The target was the Veg protein from Lactobacillales, or possibly one domain of it. The site ran from a largely nonpolar helical patch beside the C-terminus, across a set of strands, to a polar, arginine-bearing loop.

Target sequence: MASNIRAIKQVLDQYLGKTLKVTAELGRNRVRESNGVLCETYPSVFIIELGNESSIDRISYSYTDILTKEIVLSYEDEELSF

The starting binder was an antibody Fv: VH: QVQLVQSGAEVKKPGSSVKVSCKASGGFFFSFDISWVRQAPGQGLEWMGSIDVLFGTTNYAQKFQGRVTITADESTSTAYMELSSLRSEDTAVYYCARLILRWMAHWGQGTLVTVSS VL: DIQMTQSPSSVSASVGDRVTITCRASQGIDYGLNWYQQKPGKAPKLLIYAASRLYSGVPSRFSGSGSGTDFTLTISSLQPEDFATYYCQQSYDGYTFGQGTKVEIK

In silico complex, binder last:
């Protein structure tokens, strides 16, 4: 697990400052897709900044969320391969 | 980009087994869900089962329970589907596909398995 | 297992036509429905996921709608490259496919 998390972080480090799409499954087989800037990568979590003209939200995700397939990340319409 | 490359066509006798491989590239295989889908000549798509590579957890369609075994080898980034007790009606093209959440986004090229007496 | 029934079995259509394909599940599957396109000798391609979400790289003339038991795939203006077989697939419990709908050149 630790090596898998480190590998994911290594890939995400290449996308710092870029806009990613986060796809997450909601209940009842619905999905939520959100676009945000990858602002920070820490050893166990990364930060996506969502923004509009009036507010900016920062959302923290765990690399484990990717491993357990709670979320999927995409860049320019192509899913990131971890 | 994720690519899935399958093993070559096979000709088998009734009663034998076949094991088809699906080699993944362009990603971290440990995070993949791999499904197997077959298509008999002139017929539709038929889901056989899937594996969560990270946990090794399998889910098989009821029709194939007991005859199909799906495995994965992280060291070679390869998933396998083995179908035993082959019959002529098992003649089909066998596909592997990678699930993104719940949809089959990436597909292998298909492997023709012919079962003939 | 959840049964998926597509209608019609085939459609004969011309370039520019609006084509509608329906898919019915044997029980409620919420939004757990995907659509695939397949051409002869090729692997299927994902078009629509989660009932209505357009997959990356798929032209906007494709759209999906529905929830529960009744779902629709629409091609607003058929193009030459759209002549293929289309499959719905439930993803609620397992991954059962419909029997397919062949869209042919008139």
């Amino acid at each position: 697990m630790a090596s898998n998390i480190r590998a994911i972080k290594q890939v995400l480090d290449q996308y710092l400052g870029k806009t990613l799409k986060v796809t997450a499954e909601l209940g009842r087989n619905r999905v939520r897709e959100s676009n945000g800037v990858l602002c920070e990568t820490y050893p166990s979590v990364f930060i996506i900044e969502l923004g509009n003209e009036s507010s900016i939200d920062r959302i923290s995700y765990s690399y484990t969320d990717i491993l357990t397939k709670e979320i999927v990340l995409s860049y320019e319409d192509e899913e990131l391969s971890f | 980009q994720v690519q899935l490359v399958q093993s070559g066509a096979e000709v088998k006798k009734p009663g034998s087994s076949v094991k088809v491989s699906c080699k993944a590239s362009g990603g971290f295989f440990f995070s993949f869900d791999i499904s197997w889908v077959r298509q008999a000549p002139g017929q539709g798509l038929e889901w056989m089962g899937s594996i969560d590579v990270l946990f090794g957890t399998t889910n098989y369609a009821q029709k194939f329970q007991g005859r199909v075994t799906i495995t994965a080898d992280e060291s070679t980034s390869t998933a396998y589907m083995e179908l035993s007790s082959l019959r002529s009606e098992d003649t089909a093209v066998y596909y592997c596909a990678r699930l993104i959440l719940r949809w089959m986004a990436h597909w292998g090229q298909g492997t023709l398995v012919t079962v003939s007496s | 297992d959840i049964q998926m029934t597509q209608s019609p079995s085939s459609v004969s259509a011309s370039v520019g036509d609006r084509v509608t394909i329906t898919c019915r599940a044997s029980q409620g599957i919420d939004y757990g429905l995907n659509w695939y396109q397949q051409k002869p000798g090729k692997a299927p391609k994902l078009l629509i996921y989660a009932a209505s979400r357009l997959y990356s790289g798929v032209p906007s003339r494709f759209s999906g709608s529905g929830s529960g038991t009744d779902f629709t795939l629409t091609i607003s203006s058929l193009q030459p490259e759209d002549f293929a077989t289309y499959y719905c697939q439930q993803s609620y419990d397992g991954y059962t496919f419909g029997q397919g709908t062949k869209v042919e050149i008139k």

Heavy- and light-chain residues carry the prefixes H: and L:, target residues have none, and numbering is sequential along each chain. All structures and binding effects, however plausible, were computed rather than measured.

## Design 1: H:F28→M

H:F28, in CDR-H1, lay against A7, V11 and F82, with a main-chain hydrogen bond to F82. Our calculations indicated that H:F28→M was neutral toward complex formation. Methionine lost V11 but kept the rest, suggesting that an aromatic ring was dispensable.

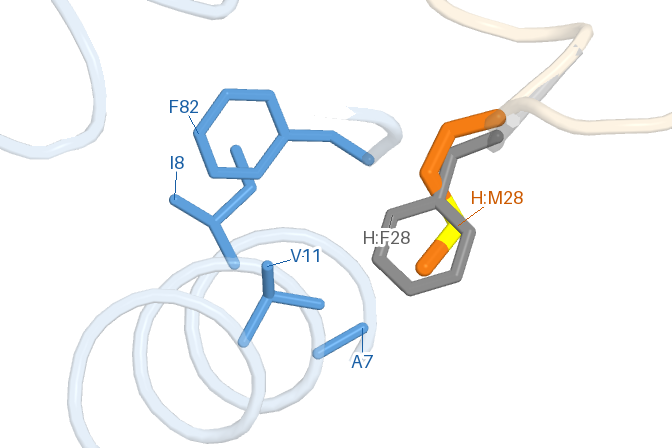
H:F28→M beside A7, I8, V11 and F82, with the old side chain gray, the new one orange and target residues blue. These views use one predicted model apiece and draw its polar contacts as dashes; the text goes by what most predictions agree on, which may be fewer bonds.

## Design 2: H:F28→D

H:F28→D put a carboxylate in place of the same ring. The prediction was far looser binding than for the starting design, still the running best. No reliable pose emerged, probably because burying a charge among nonpolar side chains is costly.

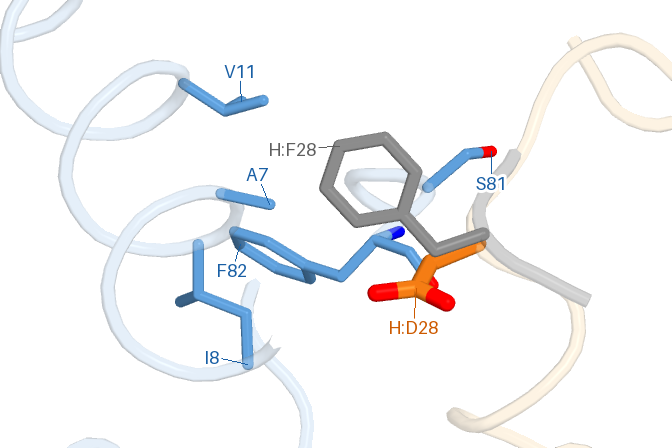
H:F28→D laid onto the earlier design's pose, near A7, I8, V11 and F82.

## Design 3: L:Y31→D

L:Y31, in CDR-L1, rested against N29 and R30 and made a main-chain hydrogen bond with R28. L:Y31→D produced much looser predicted binding. The complex could not be modelled with confidence; despite the nearby arginines, charge apparently could not replace the ring's broad surface.

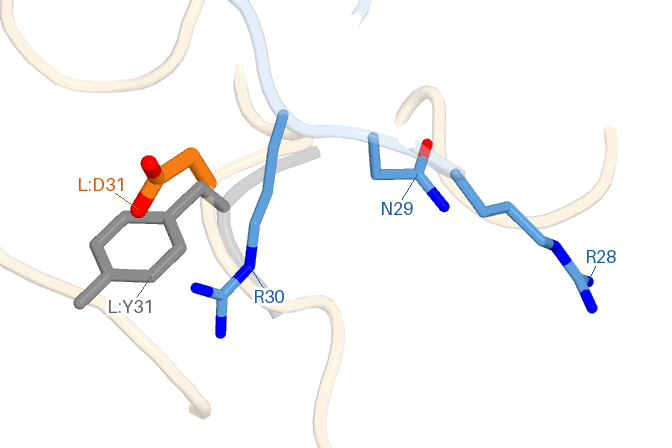
L:Y31→D with R28, N29 and R30.

## Design 4: H:F28→L

H:F28→L offered a branched aliphatic side chain to A7, V11 and F82. With it, the binder was predicted to bind more tightly, and this became the running best. Leucine traded V11 for I8, and its main-chain hydrogen bond moved to S81. Its compact shape may have fitted better between helix and C-terminus.

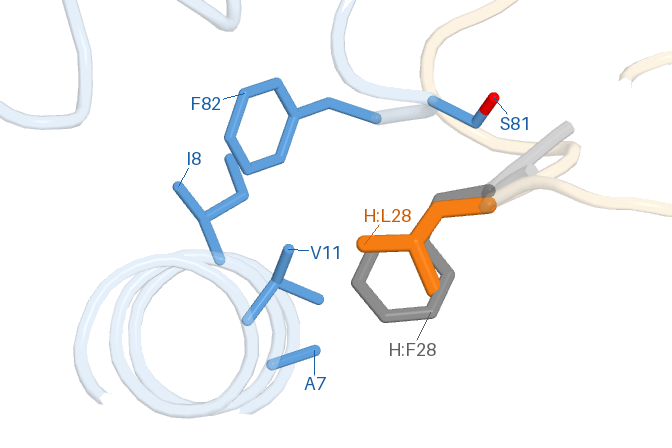
H:F28→L among A7, I8, V11, S81 and F82.

## Design 5: H:L28→P

H:L28→P replaced the leucine that touched A7, I8 and F82 and bonded to the S81 backbone. The computed association was far weaker than in the running best. No dependable pose was found. Proline lacks an amide hydrogen and restricts the backbone, either of which could have disturbed pairing with the target's tail.

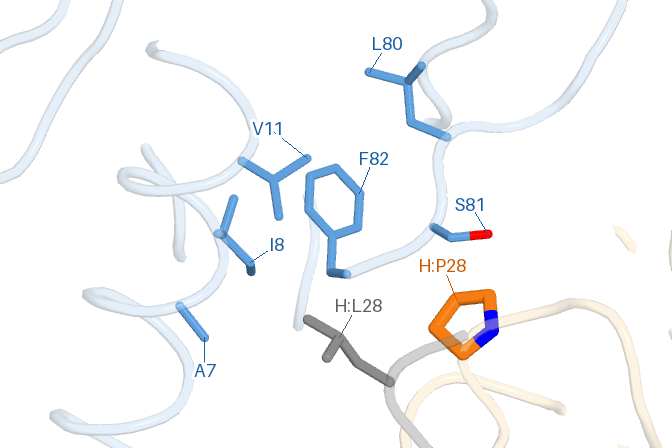
H:L28→P near A7, I8, S81 and F82.

## Design 6: H:F30→S and H:S31→G

H:F30 covered N4, A7, I8 and L67, while H:S31 touched and hydrogen-bonded to F82 and bonded through its backbone to K69. Our calculations indicated that H:F30→S with H:S31→G disfavored complex formation. H:S30 only hydrogen-bonded to N4, H:G31 kept just the K69 bond, and H:L28 shifted from A7 to N4. Lost nonpolar burial was the likely cost, though neither substitution was tested alone.

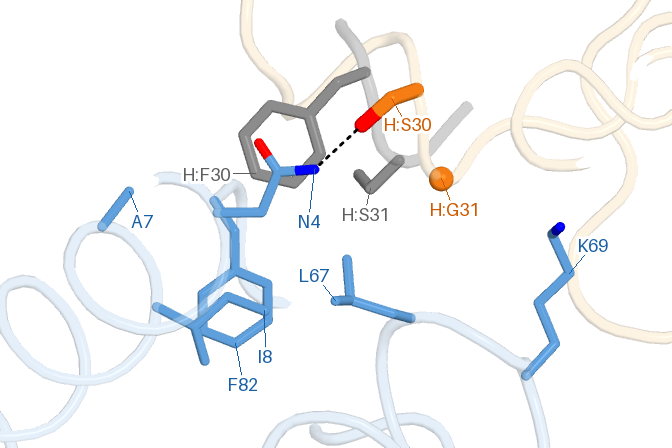
H:F30→S and H:S31→G with N4, A7, I8, L67, K69 and F82.

## Design 7: L:Y92→F

L:Y92, in CDR-L3, only grazed N29. L:Y92→F was predicted to be indistinguishable from the running best. Phenylalanine grazed N29 too, so the hydroxyl probably contributed little.

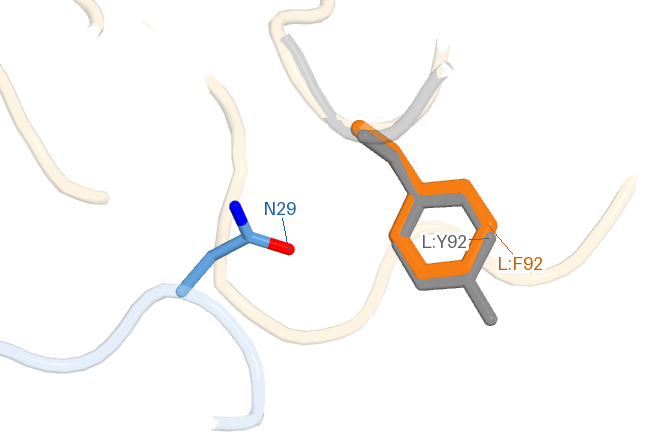
L:Y92→F near N29.

## Design 8: L:Y55→H

L:Y55, in CDR-L2, leaned on E79 and hydrogen-bonded to it. L:Y55→H gave roughly equivalent predicted binding. Histidine kept the bond without the packing, which suggested that the larger ring added little.

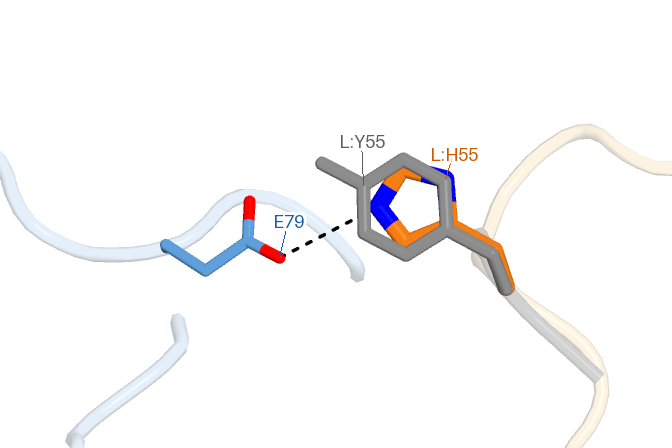
L:Y55→H beside E79.

## Design 9: H:L101→K and L:G32→D

H:L101, in CDR-H3, sat against K69 and V72, and L:G32 brushed N29. With H:L101→K and L:G32→D, the binder was predicted to bind far less tightly. The pose became uncertain. Lysine may have been repelled by K69, or aspartate may have crowded the loop around N29; the effects could not be separated.

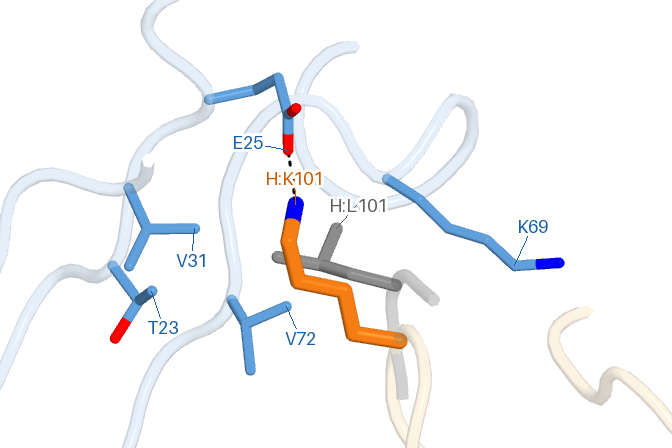
H:L101→K with E25, K69 and V72.

## Design 10: H:S31→L

H:S31→L replaced the small polar residue that contacted F82 and bonded to K69. The modelled association was stronger, making this the running best. Leucine gave up the hydrogen bond to F82, kept the backbone bond to K69, and nestled among I8, I66, L67 and F82. It probably filled a hydrophobic recess that serine had left open.

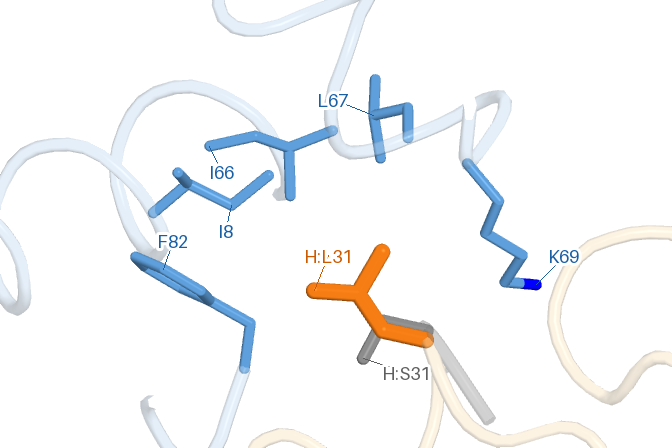
H:S31→L among I8, I66, L67, K69 and F82.

## Design 11: L:I29→H

L:I29, in CDR-L1, made only glancing contact with N29. Our calculations indicated that L:I29→H disfavored complex formation. Histidine made no persistent contact. The L:Y31 bond to R28 and the H:R98 bond to F82 disappeared, although H:L28 gained a backbone bond to F82 and L:R53 settled against E33. Isoleucine may have supported the shape of its own loop.

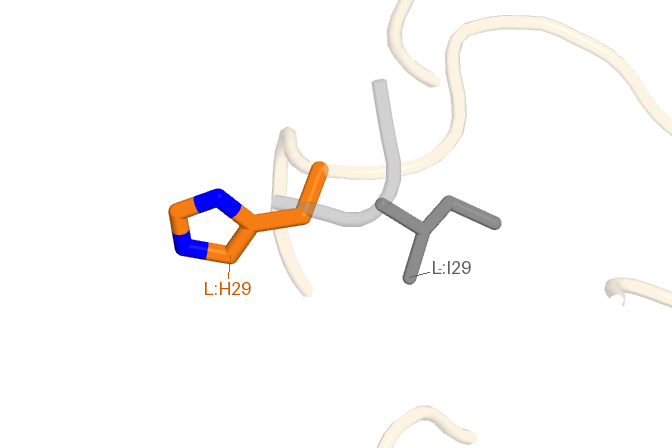
L:I29→H, with no target residue close enough to be drawn.

## Design 12: L:S56→I

L:S56, in CDR-L2, touched D77 and hydrogen-bonded to its backbone. L:S56→I was expected to bind about as well as the running best. Isoleucine kept the contact without the bond, which was perhaps worth little at this edge of the site.

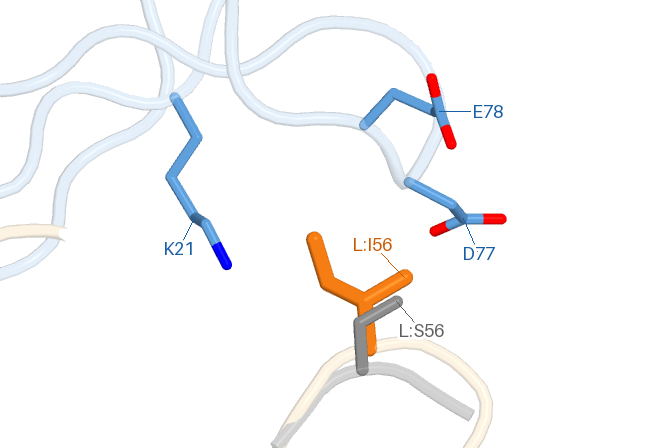
L:S56→I near K21, D77 and E78.

## Design 13: H:L99→Q and L:Y55→Q

H:L99, in CDR-H3, had no lasting target contact, while L:Y55 lay against and bonded to E79. Together, H:L99→Q and L:Y55→Q produced tighter predicted binding and became the running best. H:Q99 stayed clear of the target and L:Q55 merely brushed E78. The H:L28 bond to S81, the H:R98 bond to F82 and the packing of H:D33 against K69 were also lost. The contacts did not explain the gain, and neither substitution could be credited alone.

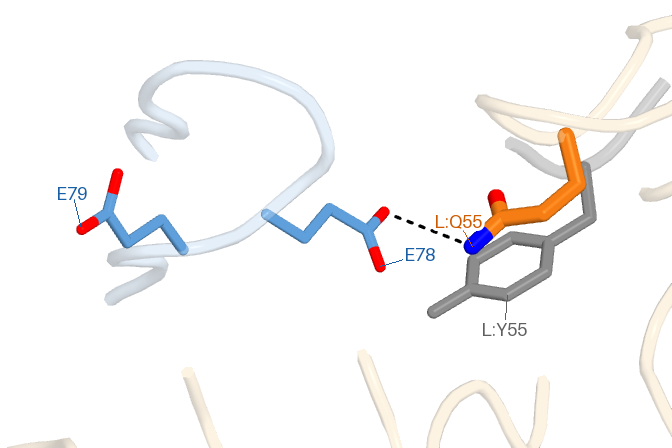
L:Y55→Q with E78 and E79.

## Design 14: L:R53→K and L:Y92→D

L:R53, in CDR-L2, lay against V31 and hydrogen-bonded to its backbone; L:Y92 skimmed N29. With L:R53→K and L:Y92→D, the binder was predicted to bind less tightly. Lysine still touched V31 but lost the bond, aspartate made no regular contact, and L:Y31 lost its bond to R28. A loosened hold on that loop may have been responsible, through either substitution.

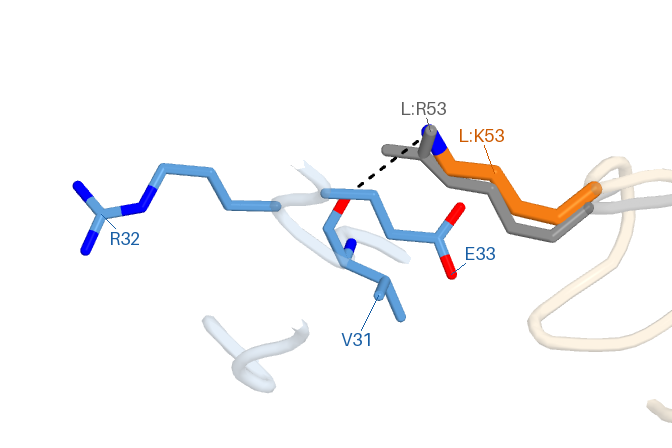
L:R53→K beside V31, R32 and E33.

## Design 15: L:S52→D

L:S52, in CDR-L2, made no consistent target contact. In the L:S52→D variant, the computed association was about as strong as in the running best. Aspartate also stayed clear, presumably leaving its charge in solvent.

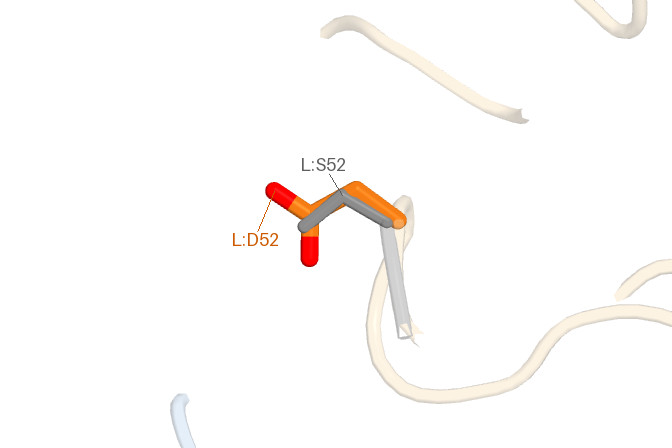
L:S52→D, with no target residue near enough to be drawn.

## Design 16: L:R53→K and L:S91→Y

L:R53→K again replaced the arginine bonded to V31, now alongside L:S91→Y at a CDR-L3 serine that brushed N29. Our calculations indicated that the pair was neutral toward complex formation. Lysine again lost the bond. L:Y91 packed against N29 and bonded to its backbone, and L:I29 also bonded to N29, but L:Y31 lost touch with N29 and H:W103 with T23. Gains and losses may have cancelled, or lysine may simply have been tolerated.

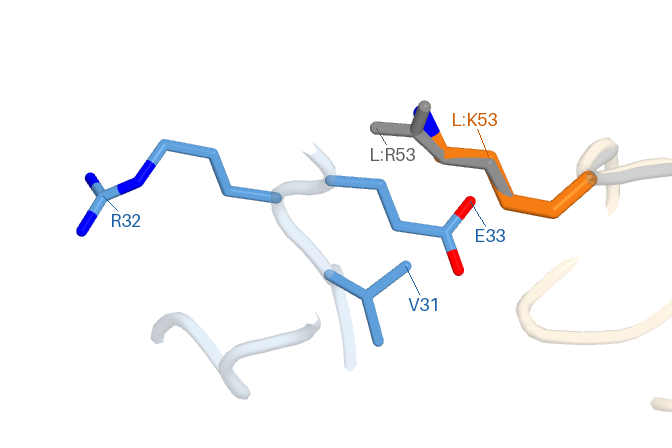
L:R53→K with V31, R32 and E33.

## Design 17: L:Y31→L

L:Y31→L put an aliphatic side chain where tyrosine engaged R28, N29 and R30. The prediction was looser binding than for the running best. Leucine kept only R30, and L:A50 lost V31; new links from L:D30 to R30 and L:Y49 to K21 apparently did not compensate. With aspartate also disfavored, this loop seemed to prefer a flat aromatic partner.

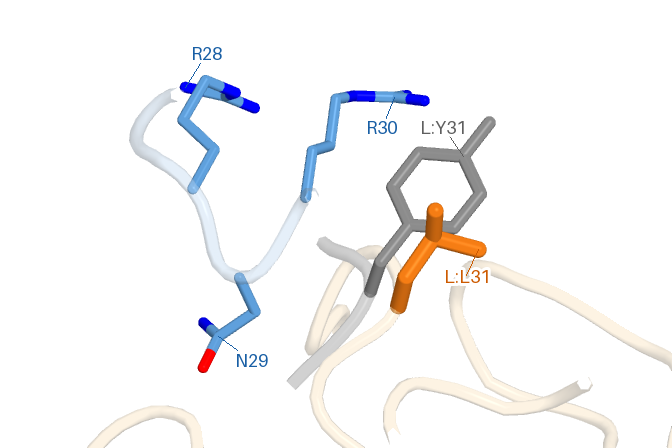
L:Y31→L against R28, N29 and R30.

## Design 18: H:L28→Y

By this point H:L28 sat against I8, V11 and F82. H:L28→Y produced far looser predicted binding. Tyrosine touched V11, S81 and F82 but not I8, and H:F30 lost A7. Since phenylalanine had been accommodated earlier, the hydroxyl, or tighter quarters beside H:L31, may have been to blame.

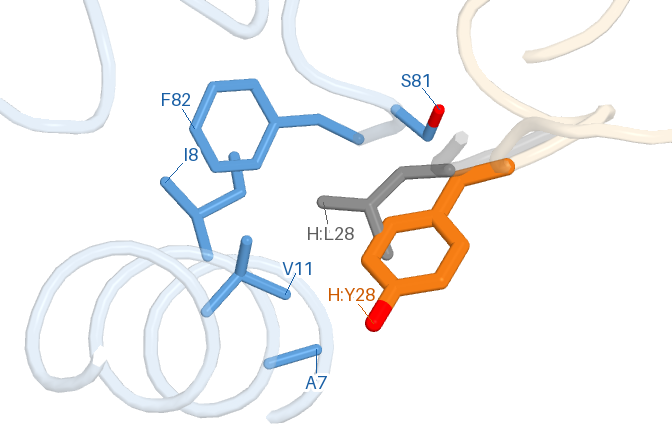
H:L28→Y near A7, I8, V11, S81 and F82.

## The overall best

Design 13 was the overall best, carrying H:F28→L, H:S31→L, H:L99→Q and L:Y55→Q. It had a confidently modelled interface and was predicted to bind far better than the start.

Final sequence: VH: QVQLVQSGAEVKKPGSSVKVSCKASGGLFFLFDISWVRQAPGQGLEWMGSIDVLFGTTNYAQKFQGRVTITADESTSTAYMELSSLRSEDTAVYYCARQILRWMAHWGQGTLVTVSS VL: DIQMTQSPSSVSASVGDRVTITCRASQGIDYGLNWYQQKPGKAPKLLIYAASRLQSGVPSRFSGSGSGTDFTLTISSLQPEDFATYYCQQSYDGYTFGQGTKVEIK

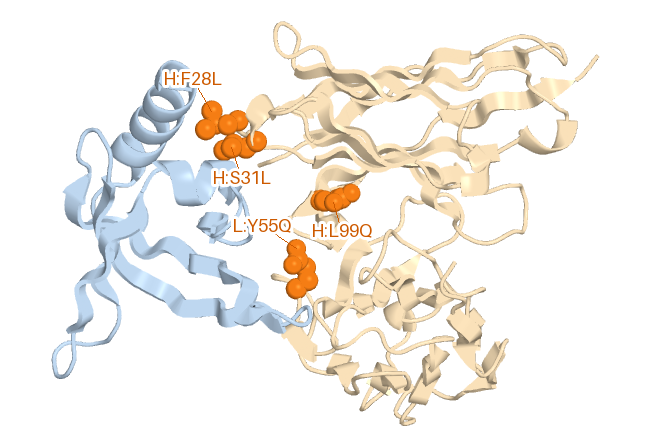
The final complex, with the target pale blue, the binder pale orange and side chains that differ from the start as orange spheres.

## What the target wants

The predictions favored nonpolar coverage of the patch around I8, I66, L67 and F82, with leucine at H:28 and H:31 flanking phenylalanine at H:30. At the R28–R30 loop they favored tyrosine at L:31, with isoleucine nearby at L:29. Between these regions, H:D33 paired with K69, H:R102 with E25, and H:I100, H:L101 and H:W103 covered V72, T23 and V31, although none was tested alone. The glutamines at H:99 and L:55 were favored as a pair, while L:52, L:55, L:56 and L:92 tolerated the single substitutions tried.

The predictions argued against aspartate, proline or tyrosine at H:28, aspartate or leucine at L:31, and histidine at L:29. They also disfavored shrinking H:30 and H:31 together, charging H:101 and L:32 together, and combining L:K53 with L:D92.